Edits to an antibody Fv directed at a TrfB repressor domain protein

Target, a TrfB transcriptional repressor protein domain-containing protein from Gammaproteobacteria (possibly a single domain of it): MNEEYIRALVTLTRSTSEPTLCAVIEHVCYGESQEKAALKHGVKQEAVARLTTRIKKLDAQVTEISKLKK

Starting Fv: VH: EVQLVQSGGGLVKPGGSLRLSCAASGIIFLVSDMSWVRQAPGKGLEWVSVIYSTGQIYYADSVKGRFTISRDNSKNTLYLQMNSLRAEDTAVYYCARLKFRKTGTMALDYWGQGTLVTVSS VL: DIQMTQSPSSLSASVGDRVTITCRASQSIGNYLNWYQQKPGKAPKLLIYAASRLESGVPSRFSGSGSETEFTLTISSLHPDDFATYYCQQTYTYSSFTFGQGTKVEIK

This is the structural model for those sequences.
């Protein structure tokens, strides 16, 4: 999953903090640990883990919904 | 090729209002963070405002309560609504893209051509 | 708020000279420091991000160093195209992006 796709998925949600999103991008896209990424961006590791899980769920949902488009 | 094309400048009296526009092409605007930076004649650069793709917004203290940044993702356009203008708001206004880098840092990598705003009696 | 102070405010130099510009932050900002070049009548151009990383297309005679509170932009051998004003900028927070006051590099 690349950064632009993750940012696009997040636009389908009601609110996301920019620091948490940046930490998730470093974790998912650039191989940084959740703990180090959270520390670097001034957020809790739990917030990074929660958003990572939500992004993976959104990706799975978008994948299934895309099968219904013509 | 990336282009940020600005419009909406001009001469306005103190207390007046003006809206600046910045039309983007060659980038995926939906996921782009955007900023305004101004430069008074003969002076240095001053950051004005940022709007993130998440919808979060921040302003420099000198413009809070008077300026409103906004975006229209369907038109790939960034706006700056300027109200209660003062002589010290006279400047060239630049729009720019704020890019998140692999270093985990941000930088203004693409800039518009600039729009002059003159606030004078 | 984080204040950025550049020195010198201006300098005169000849083609081929080594030029050094300093930027100081009022608090530690890690490597959250960018350098920009601006020529009269033109928009600024990004040169260096993350204190030391060269932007694509920028000549290798430009380099950046420093961290925390003290940062340096170096031009190893000045070219005619390098006569311009240079700005540092901090991006340490998500809510404020202050610039230094600028350093004008003029022909001697």
């Amino acid at each position: 999953m690349n950064e632009e796709y993750i940012r696009a998925l997040v636009t389908l949600t009601r609110s996301t903090s920019e620091p948490t999103l940046c930490a998730v991008i470093e974790h998912v896209c650039y191989g940084e640990s959740q703990e180090k990424a959270a520390l670097k961006h001034g957020v809790k590791q739990e917030a990074v883990a929660r958003l990572t899980t939500r992004i993976k769920k959104l990706d799975a949902q978008v994948t299934e919904i895309s099968k219904l488009k013509k | 090729e990336v282009q940020l094309v600005q419009s909406g400048g001009g001469l306005v009296k103190p207390g007046g209002s003006l809206r600046l526009s910045c039309a983007a092409s060659g980038i995926i605007f939906l996921v782009s963070d955007m900023s305004w930076v101004r430069q008074a004649p003969g002076k240095g650069l001053e950051w004005v405002s940022v709007i993130y793709s998440t919808g979060q917004i921040y302003y420099a203290d000198s413009v809070k309560g008077r300026f409103t940044i906004s975006r229209d993702n369907s038109k790939n356009t960034l706006y700056l609504q300027m109200n209660s203008l003062r002589a010290e708001d006279t400047a060239v206004y630049y729009c720019a893209r704020l890019k998140f880098r692999k270093t985990g840092t941000m930088a203004l990598d693409y800039w518009g051509q600039g729009t002059l705003v003159t606030v004078s009696s | 708020d984080i204040q950025m102070t550049q020195s010198p405010s201006s300098l005169s130099a000849s083609v081929g000279d080594r030029v050094t510009i300093t930027c100081r932050a009022s608090q530690s900002i890690g490597n959250y420091l960018n350098w920009y070049q601006q020529k009269p009548g033109k928009a600024p151009k990004l040169l260096i991000y993350a204190a030391s990383r060269l932007e694509s297309g920028v000549p290798s005679r430009f380099s950046g160093s420093g961290s925390e509170t003290e940062f340096t932009l170096t031009i190893s051998s000045l070219h005619p195209d390098d006569f311009a004003t240079y700005y540092c900028q901090q991006t340490y927070t998500y809510s404020s992006f202050t610039f230094g006051q600028g350093t004008k590099v003029e022909i001697k």

Binder residues are marked HC (heavy chain) or LC (light chain), and unmarked residues belong to the target. Numbering runs sequentially along each chain shown. All structures and binding effects described here were computed, not measured.

The site was largely helical, with a loop from Arg14 to Ser17. In CDR-H1, HC Leu30 lay against Thr11 and HC Val31 against Glu4, Arg7 and Ala8, while HC Asp33 formed a salt bridge with Arg7 near the like charge of Glu18. In CDR-H2, HC Tyr52 rested on Glu18, and HC Gln56 hydrogen-bonded to that residue's backbone. CDR-H3 placed HC Phe100 among Glu3, Cys22, Ile25, Glu26 and His41, with HC Lys102 on Tyr30 and the HC Thr103 backbone bonded to Lys40. LC Tyr94, in CDR-L3, met Glu18, Pro19, Cys22 and His41. Each mutant was built on and compared with the reference, meaning the best design so far, initially this Fv.

HC F100I + HC G104L + LC Y94S was predicted to compromise binding. The mutant could not be placed reliably on the target, so its contacts were unknown. It lacked both the HC Phe100 ring beside Cys22 and Ile25 and the LC Tyr94 side chain that hydrogen-bonded to His41. Smaller replacements may have fallen short of these partners, although added bulk at HC 104 could also have contributed.

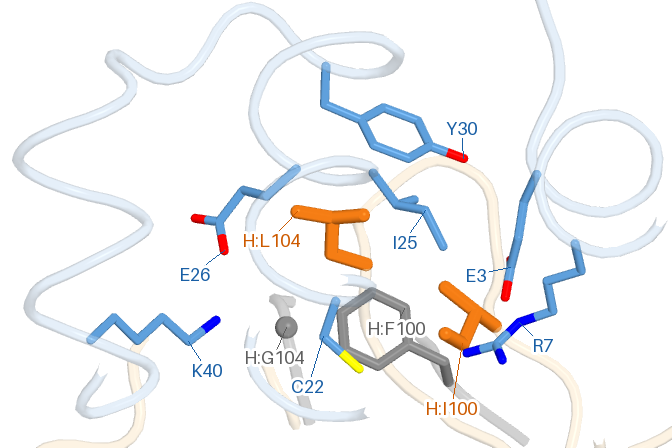
HC F100I + HC G104L near target Cys22, Ile25, Glu26 and Lys40, with old side chains in gray, new ones in orange and target residues in blue. These views use one predicted model apiece and draw its polar contacts as dashes; only those that persist from model to model count as bonds in the text.

Carrying HC I28F + HC G104S + LC Y32E, the binder was impaired in predicted binding. The original residues had only grazed the target: HC Ile28 at Glu4, HC Gly104 at Glu26, Lys40 and His41, and LC Tyr32 at Lys40. Glutamate could in principle pair with Lys40, but no dependable structure emerged, and such faint contacts did not explain the loss.

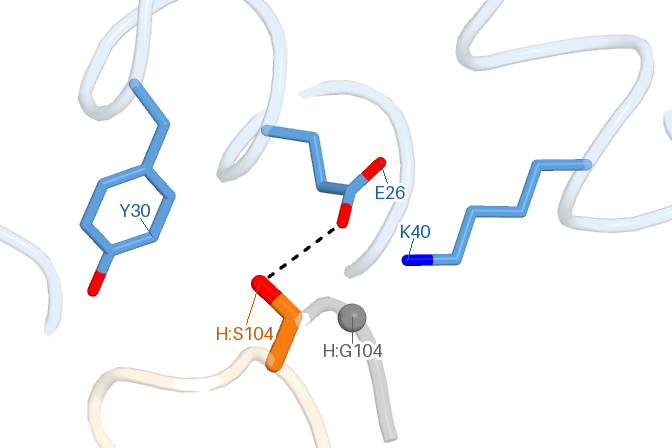
HC G104S with target Glu26, Tyr30 and Lys40.

The HC V31I + HC Q56E mutant was computed to bind more weakly. HC Val31 had fitted against Glu4, Arg7 and Ala8, and HC Gln56 against Ser17 and Glu18. The new arrangement was uncertain, but isoleucine may have crowded the helix, or glutamate may have been repelled by Glu18.

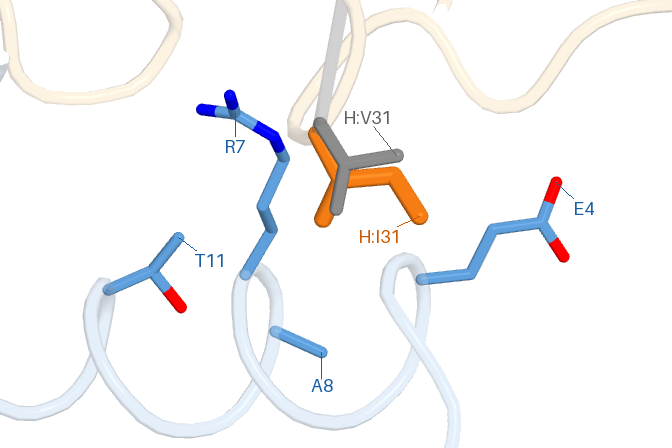
HC V31I with target Glu4, Arg7, Ala8 and Thr11.

Compared with the reference, HC Y52F + HC T54E + HC F100V produced looser predicted binding. No trustworthy binding geometry was obtained. The edits removed the hydroxyl from the ring resting on Glu18, put an acid where HC Thr54 had brushed Thr16, Glu18 and Leu21, and shrank the broadly engaged HC Phe100. Charge repulsion and lost packing were both plausible causes.

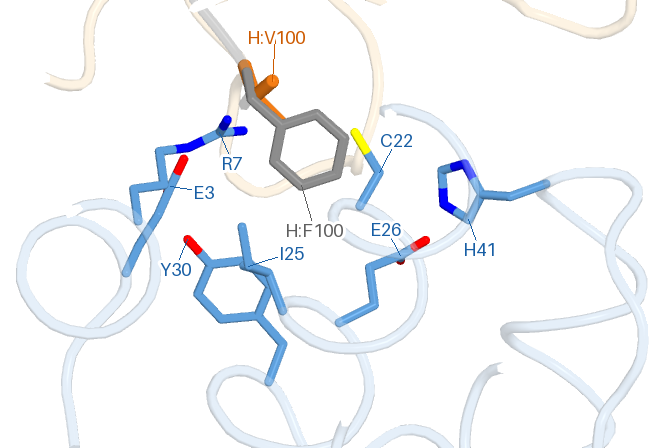
HC F100V, laid onto the earlier design's pose, with target Cys22, Ile25, Glu26 and His41.

With HC Q56Y + HC M106Q + LC Y32K, the modelled complex stayed about as strong as before, and the reference was retained. HC Tyr56 lay along Thr16 and Ser17, giving up glutamine's bond to the Glu18 backbone. HC 106 had no lasting contact before or after, and LC Lys32 only skimmed Lys40 and His41. The HC Thr103 bond to Lys40 also disappeared. New packing on the loop may have offset these losses.

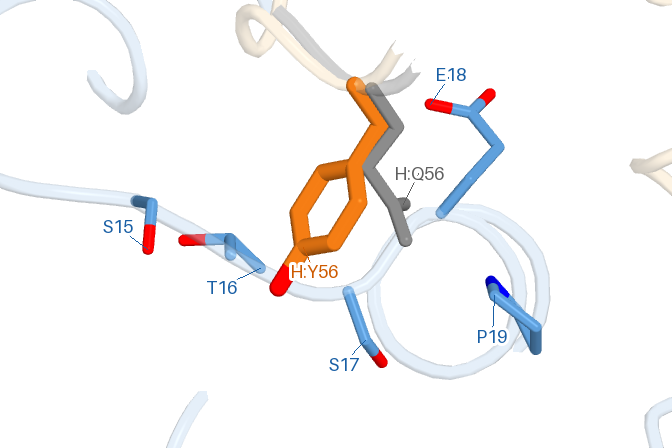
HC Q56Y with the target stretch from Ser15 to Pro19.

In the calculations, HC V31S + HC G104N appeared to compromise binding. The mutant's position on the target was unresolved. Serine offered less nonpolar surface than valine to Glu4, Arg7 and Ala8, and asparagine required room near Glu26, Lys40 and His41 that glycine had not. Either could have been costly.

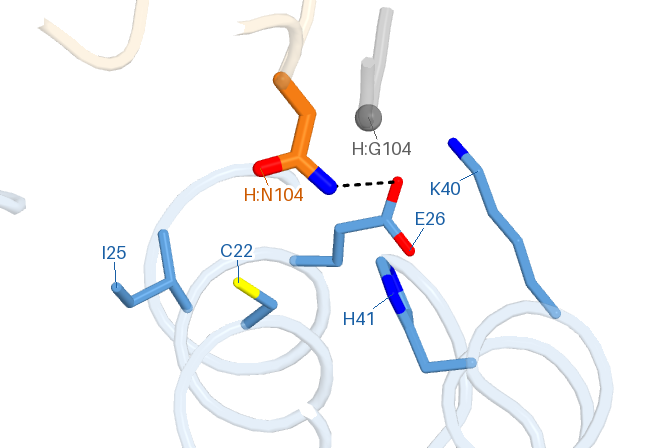
HC G104N with target Cys22, Ile25, Glu26, Lys40 and His41.

Carrying HC T103R + LC Y32P, the binder was expected to bind less well than the reference. HC Thr103 had bonded to Lys40 through its backbone, and LC Tyr32 had lightly touched the same residue. With no reliable model of the mutant, repulsion between arginine and Lys40, or distortion of CDR-L1 by proline, remained conjecture.

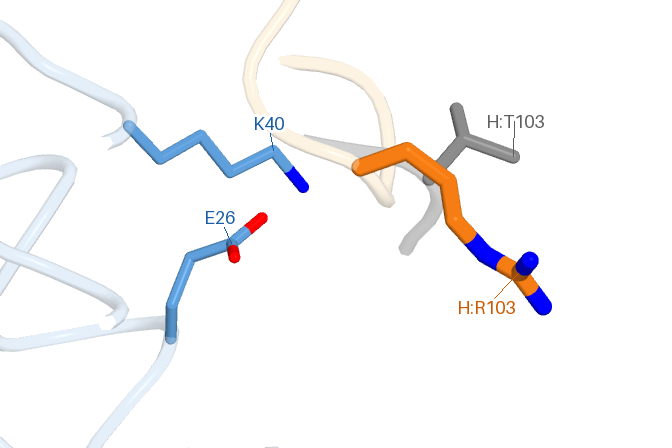
HC T103R with target Glu26 and Lys40.

All told, the HC Q56K + LC G30S mutant was predicted to bind more strongly, and it became the reference. HC Lys56 gave up glutamine's packing on Ser17 and Glu18 and its backbone hydrogen bond, and merely grazed Thr16. LC 30 had no persistent contact in either form. The contacts therefore did not explain the gain, although a positive charge in the vicinity of Glu18 may have helped.

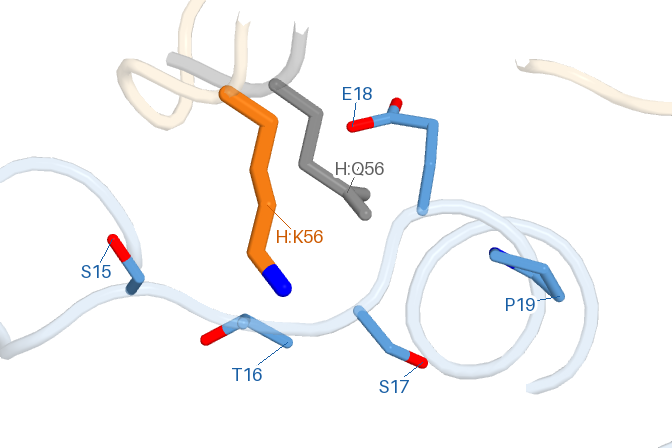
HC Q56K with the target stretch from Ser15 to Pro19.

Against this reference, HC Y52H + HC G104L produced far looser computed binding. The mutant had no well-defined placement. Histidine offered a smaller ring to Glu18 than tyrosine, and leucine added bulk where glycine had just reached Glu26, Lys40 and His41. Glycine may also have permitted a CDR-H3 shape that other residues disfavor, but neither edit was tested alone.

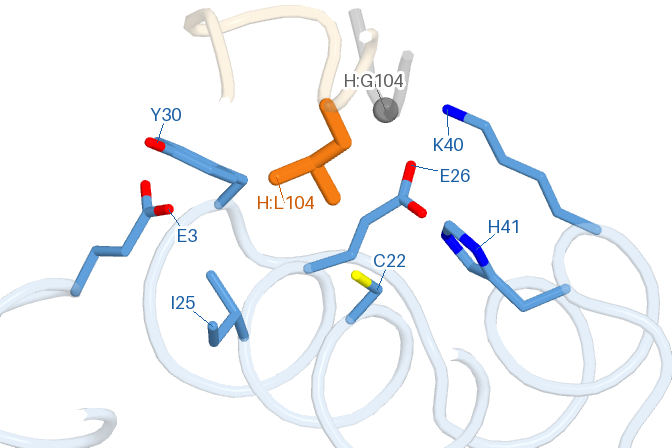
HC G104L with target Glu26, Tyr30, Lys40 and His41.

Owing to HC T54A + LC Y32S, the modelled complex strengthened greatly, and both edits were carried forward. In the reference, HC Thr54 had hydrogen-bonded to Glu18, whereas HC Ala54 formed a backbone-to-backbone hydrogen bond with Thr16. LC Ser32 dropped tyrosine's marginal contact with Lys40 and His41. Smaller side chains may have let the Fv settle closer to the target loop, where HC Lys56 now lay against Ser15 and Thr16. The share due to each edit was unknown.

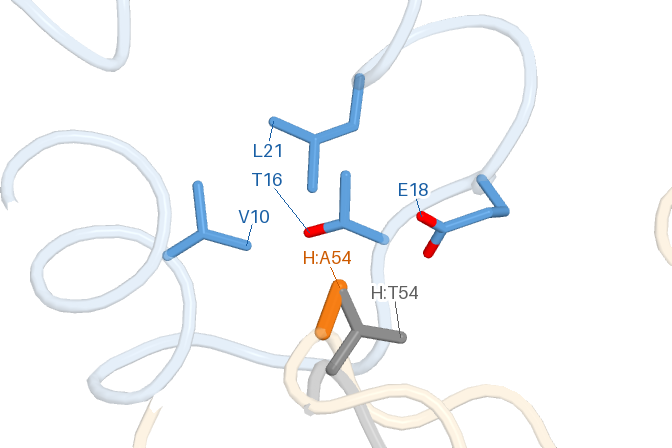
HC T54A with target Val10, Thr16, Glu18 and Leu21.

HC Y52H + HC S53Q was predicted to compromise binding severely. HC His52 still rested on Glu18, and HC Gln53 pressed against Arg7, where serine had only brushed Arg7 and Thr11. However, the HC Asp33 salt bridge to Arg7 was lost, as were the HC Ala54 bond and HC Lys56 packing at Thr16. The longer side chain at HC 53 may have displaced Arg7 and lifted CDR-H2 from the target.

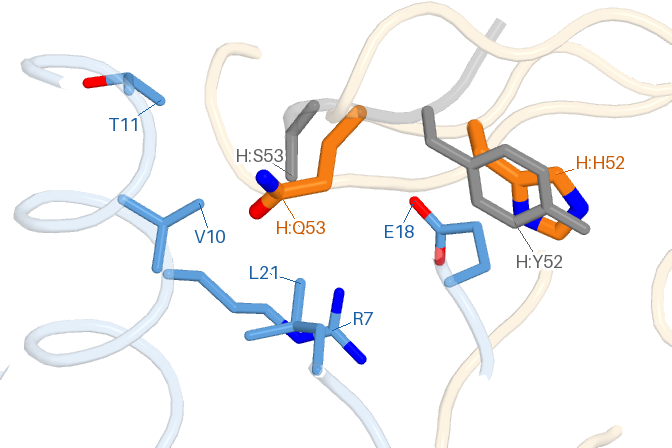
HC Y52H + HC S53Q with target Arg7, Val10, Thr11, Glu18 and Leu21.

Carrying HC K56Q + HC M106F + HC L108F, the binder improved in predicted binding and became the reference. The restored glutamine traded lysine's contact with Ser15 and Thr16 for packing on Thr16 and Ser17 and a hydrogen bond to the Glu18 backbone. HC Phe106 reached Cys22, a suitably nonpolar partner for a ring, whereas methionine had made no stable contact. HC 108 did not engage the target in either form. Because an earlier gain had accompanied the opposite edit at HC 56, glutamine could not simply be credited with this one.

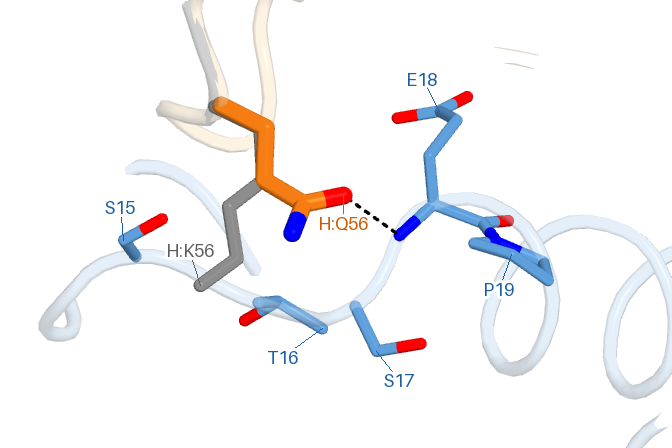
HC K56Q with the target stretch from Ser15 to Pro19.

The HC F100M + HC G104R mutant was computed to bind far more weakly. HC Phe100 had by now spanned Cys22, Ile25, Glu26, Tyr30 and His41, of which methionine kept only Cys22. HC Arg104 formed a salt bridge with Glu26 and leaned on Tyr30, but sat near the positive Lys40. Elsewhere, HC Lys99 gained a salt bridge with Glu4, while HC Val31 left Glu4, HC Lys102 left Tyr30 and HC Thr103 lost its bond to Lys40. The new charge pairs apparently could not make up for the disrupted fit.

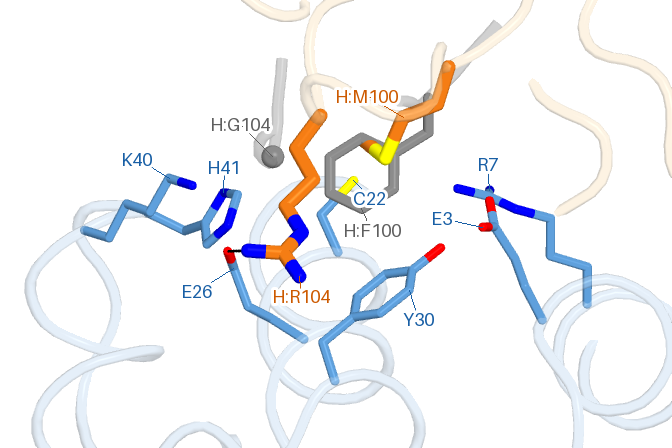
HC F100M + HC G104R with target Cys22, Glu26, Tyr30, Lys40 and His41.

Relative to the reference, HC F100L + HC R101Y produced far looser predicted binding. Leucine retained Cys22 and Ile25 but no longer covered Glu26, Tyr30 or His41, and HC Tyr101 lost arginine's glancing contact with Tyr30. This suggested that HC 100 needed the breadth of an aromatic ring as well as hydrophobicity, though an effect of HC 101 could not be excluded.

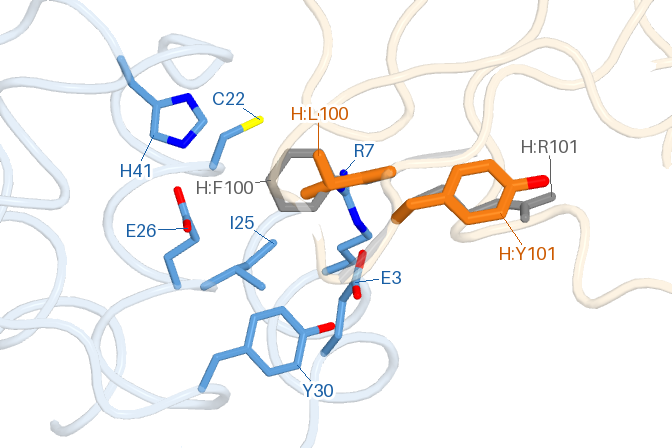
HC F100L + HC R101Y with target Cys22, Ile25, Glu26, Tyr30 and His41.

Owing to HC L30I + HC Y52I + HC S53L, the modelled complex weakened greatly. HC Ile30 scarcely reached Thr11, where leucine had packed, while HC Ile52 kept contact with Glu18. HC Leu53 now lay against Arg7 and Thr11, but the HC Ala54 bond to Thr16 and the packing of HC Gln56 on Thr16 and Ser17 were lost. As with glutamine, a larger residue at HC 53 may have propped CDR-H2 away from the target loop, although HC 52 changed in both mutants too.

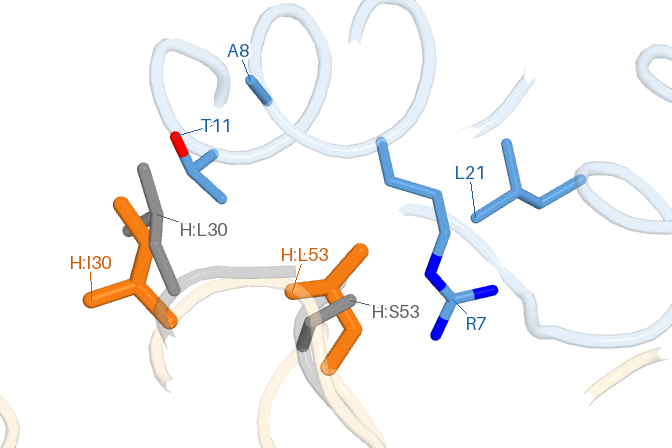
HC L30I + HC S53L with target Arg7, Ala8, Thr11 and Leu21.

By prediction, HC K102Y + LC Y94N sharply compromised binding. HC Lys102 had lain against Tyr30, and LC Tyr94 had covered Glu18 and Pro19 while hydrogen-bonding to His41. The mutant's contacts could not be established, but asparagine was probably too short to fill both roles of that tyrosine.

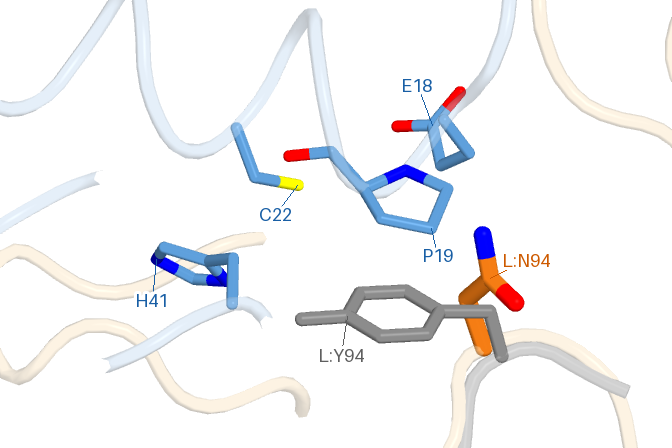
LC Y94N, laid onto the earlier design's pose, with target Glu18, Pro19, Cys22 and His41.

Carrying HC I28T + HC G55N, the binder was impaired in computed binding. Both before and after, HC 28 only grazed Glu4 and HC 55 only grazed Ser15, so the contacts offered no explanation.

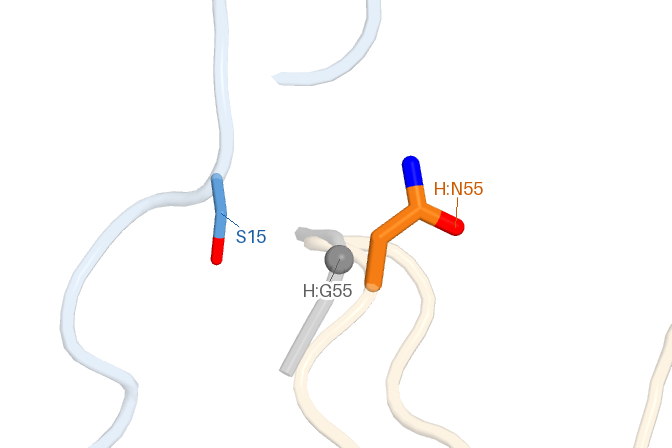
HC G55N with target Ser15.

The best design overall was the reference established by HC K56Q + HC M106F + HC L108F: VH: EVQLVQSGGGLVKPGGSLRLSCAASGIIFLVSDMSWVRQAPGKGLEWVSVIYSAGQIYYADSVKGRFTISRDNSKNTLYLQMNSLRAEDTAVYYCARLKFRKTGTFAFDYWGQGTLVTVSS VL: DIQMTQSPSSLSASVGDRVTITCRASQSISNSLNWYQQKPGKAPKLLIYAASRLESGVPSRFSGSGSETEFTLTISSLHPDDFATYYCQQTYTYSSFTFGQGTKVEIK

It differed from the starting Fv by HC T54A + HC M106F + HC L108F + LC G30S + LC Y32S, with HC 56 back at glutamine. Its predicted binding was far better than at the start, and its interface was modelled with moderate confidence.

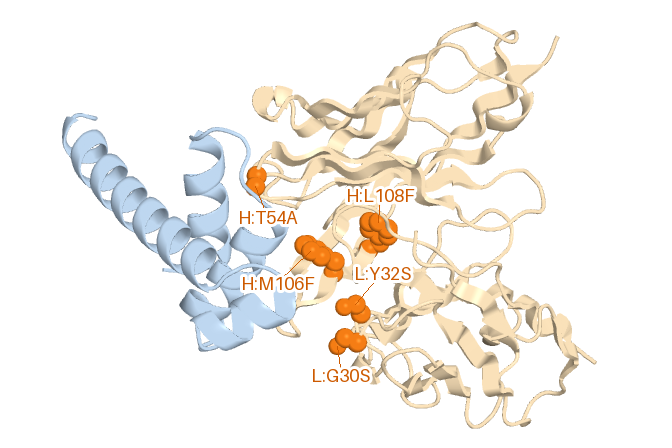
The whole final complex, with the target in pale blue, the binder in pale orange and the side chains that differ from the start as orange spheres.

Taken together, the predictions favored aromatic side chains around the target's Cys22. These were HC Phe100 extending over Ile25, Glu26, Tyr30 and His41, HC Phe106 on Cys22 itself, and LC Tyr94 combining packing on Glu18 and Pro19 with a hydrogen bond to His41. Along Thr16 to Glu18, they favored HC Tyr52, small residues at HC 53 to 55 and a backbone bond from HC Ala54. HC 56 was more tolerant, with glutamine and lysine each appearing in an improved design. The best design also retained nonpolar HC Leu30 and HC Val31 on the first helix, acidic HC Asp33 opposite Arg7, the long HC Lys102 side chain on Tyr30 and the HC Thr103 backbone bond to Lys40, and it had a small serine at LC 32.

Because edits always came in groups, these preferences were inferences. With that caveat, the predictions argued against nonaromatic residues at HC 100 or LC 94, replacement of HC Val31, HC Tyr52 or HC Gly104, added bulk at HC 53, and salt bridges gained at the expense of existing packing and backbone hydrogen bonds.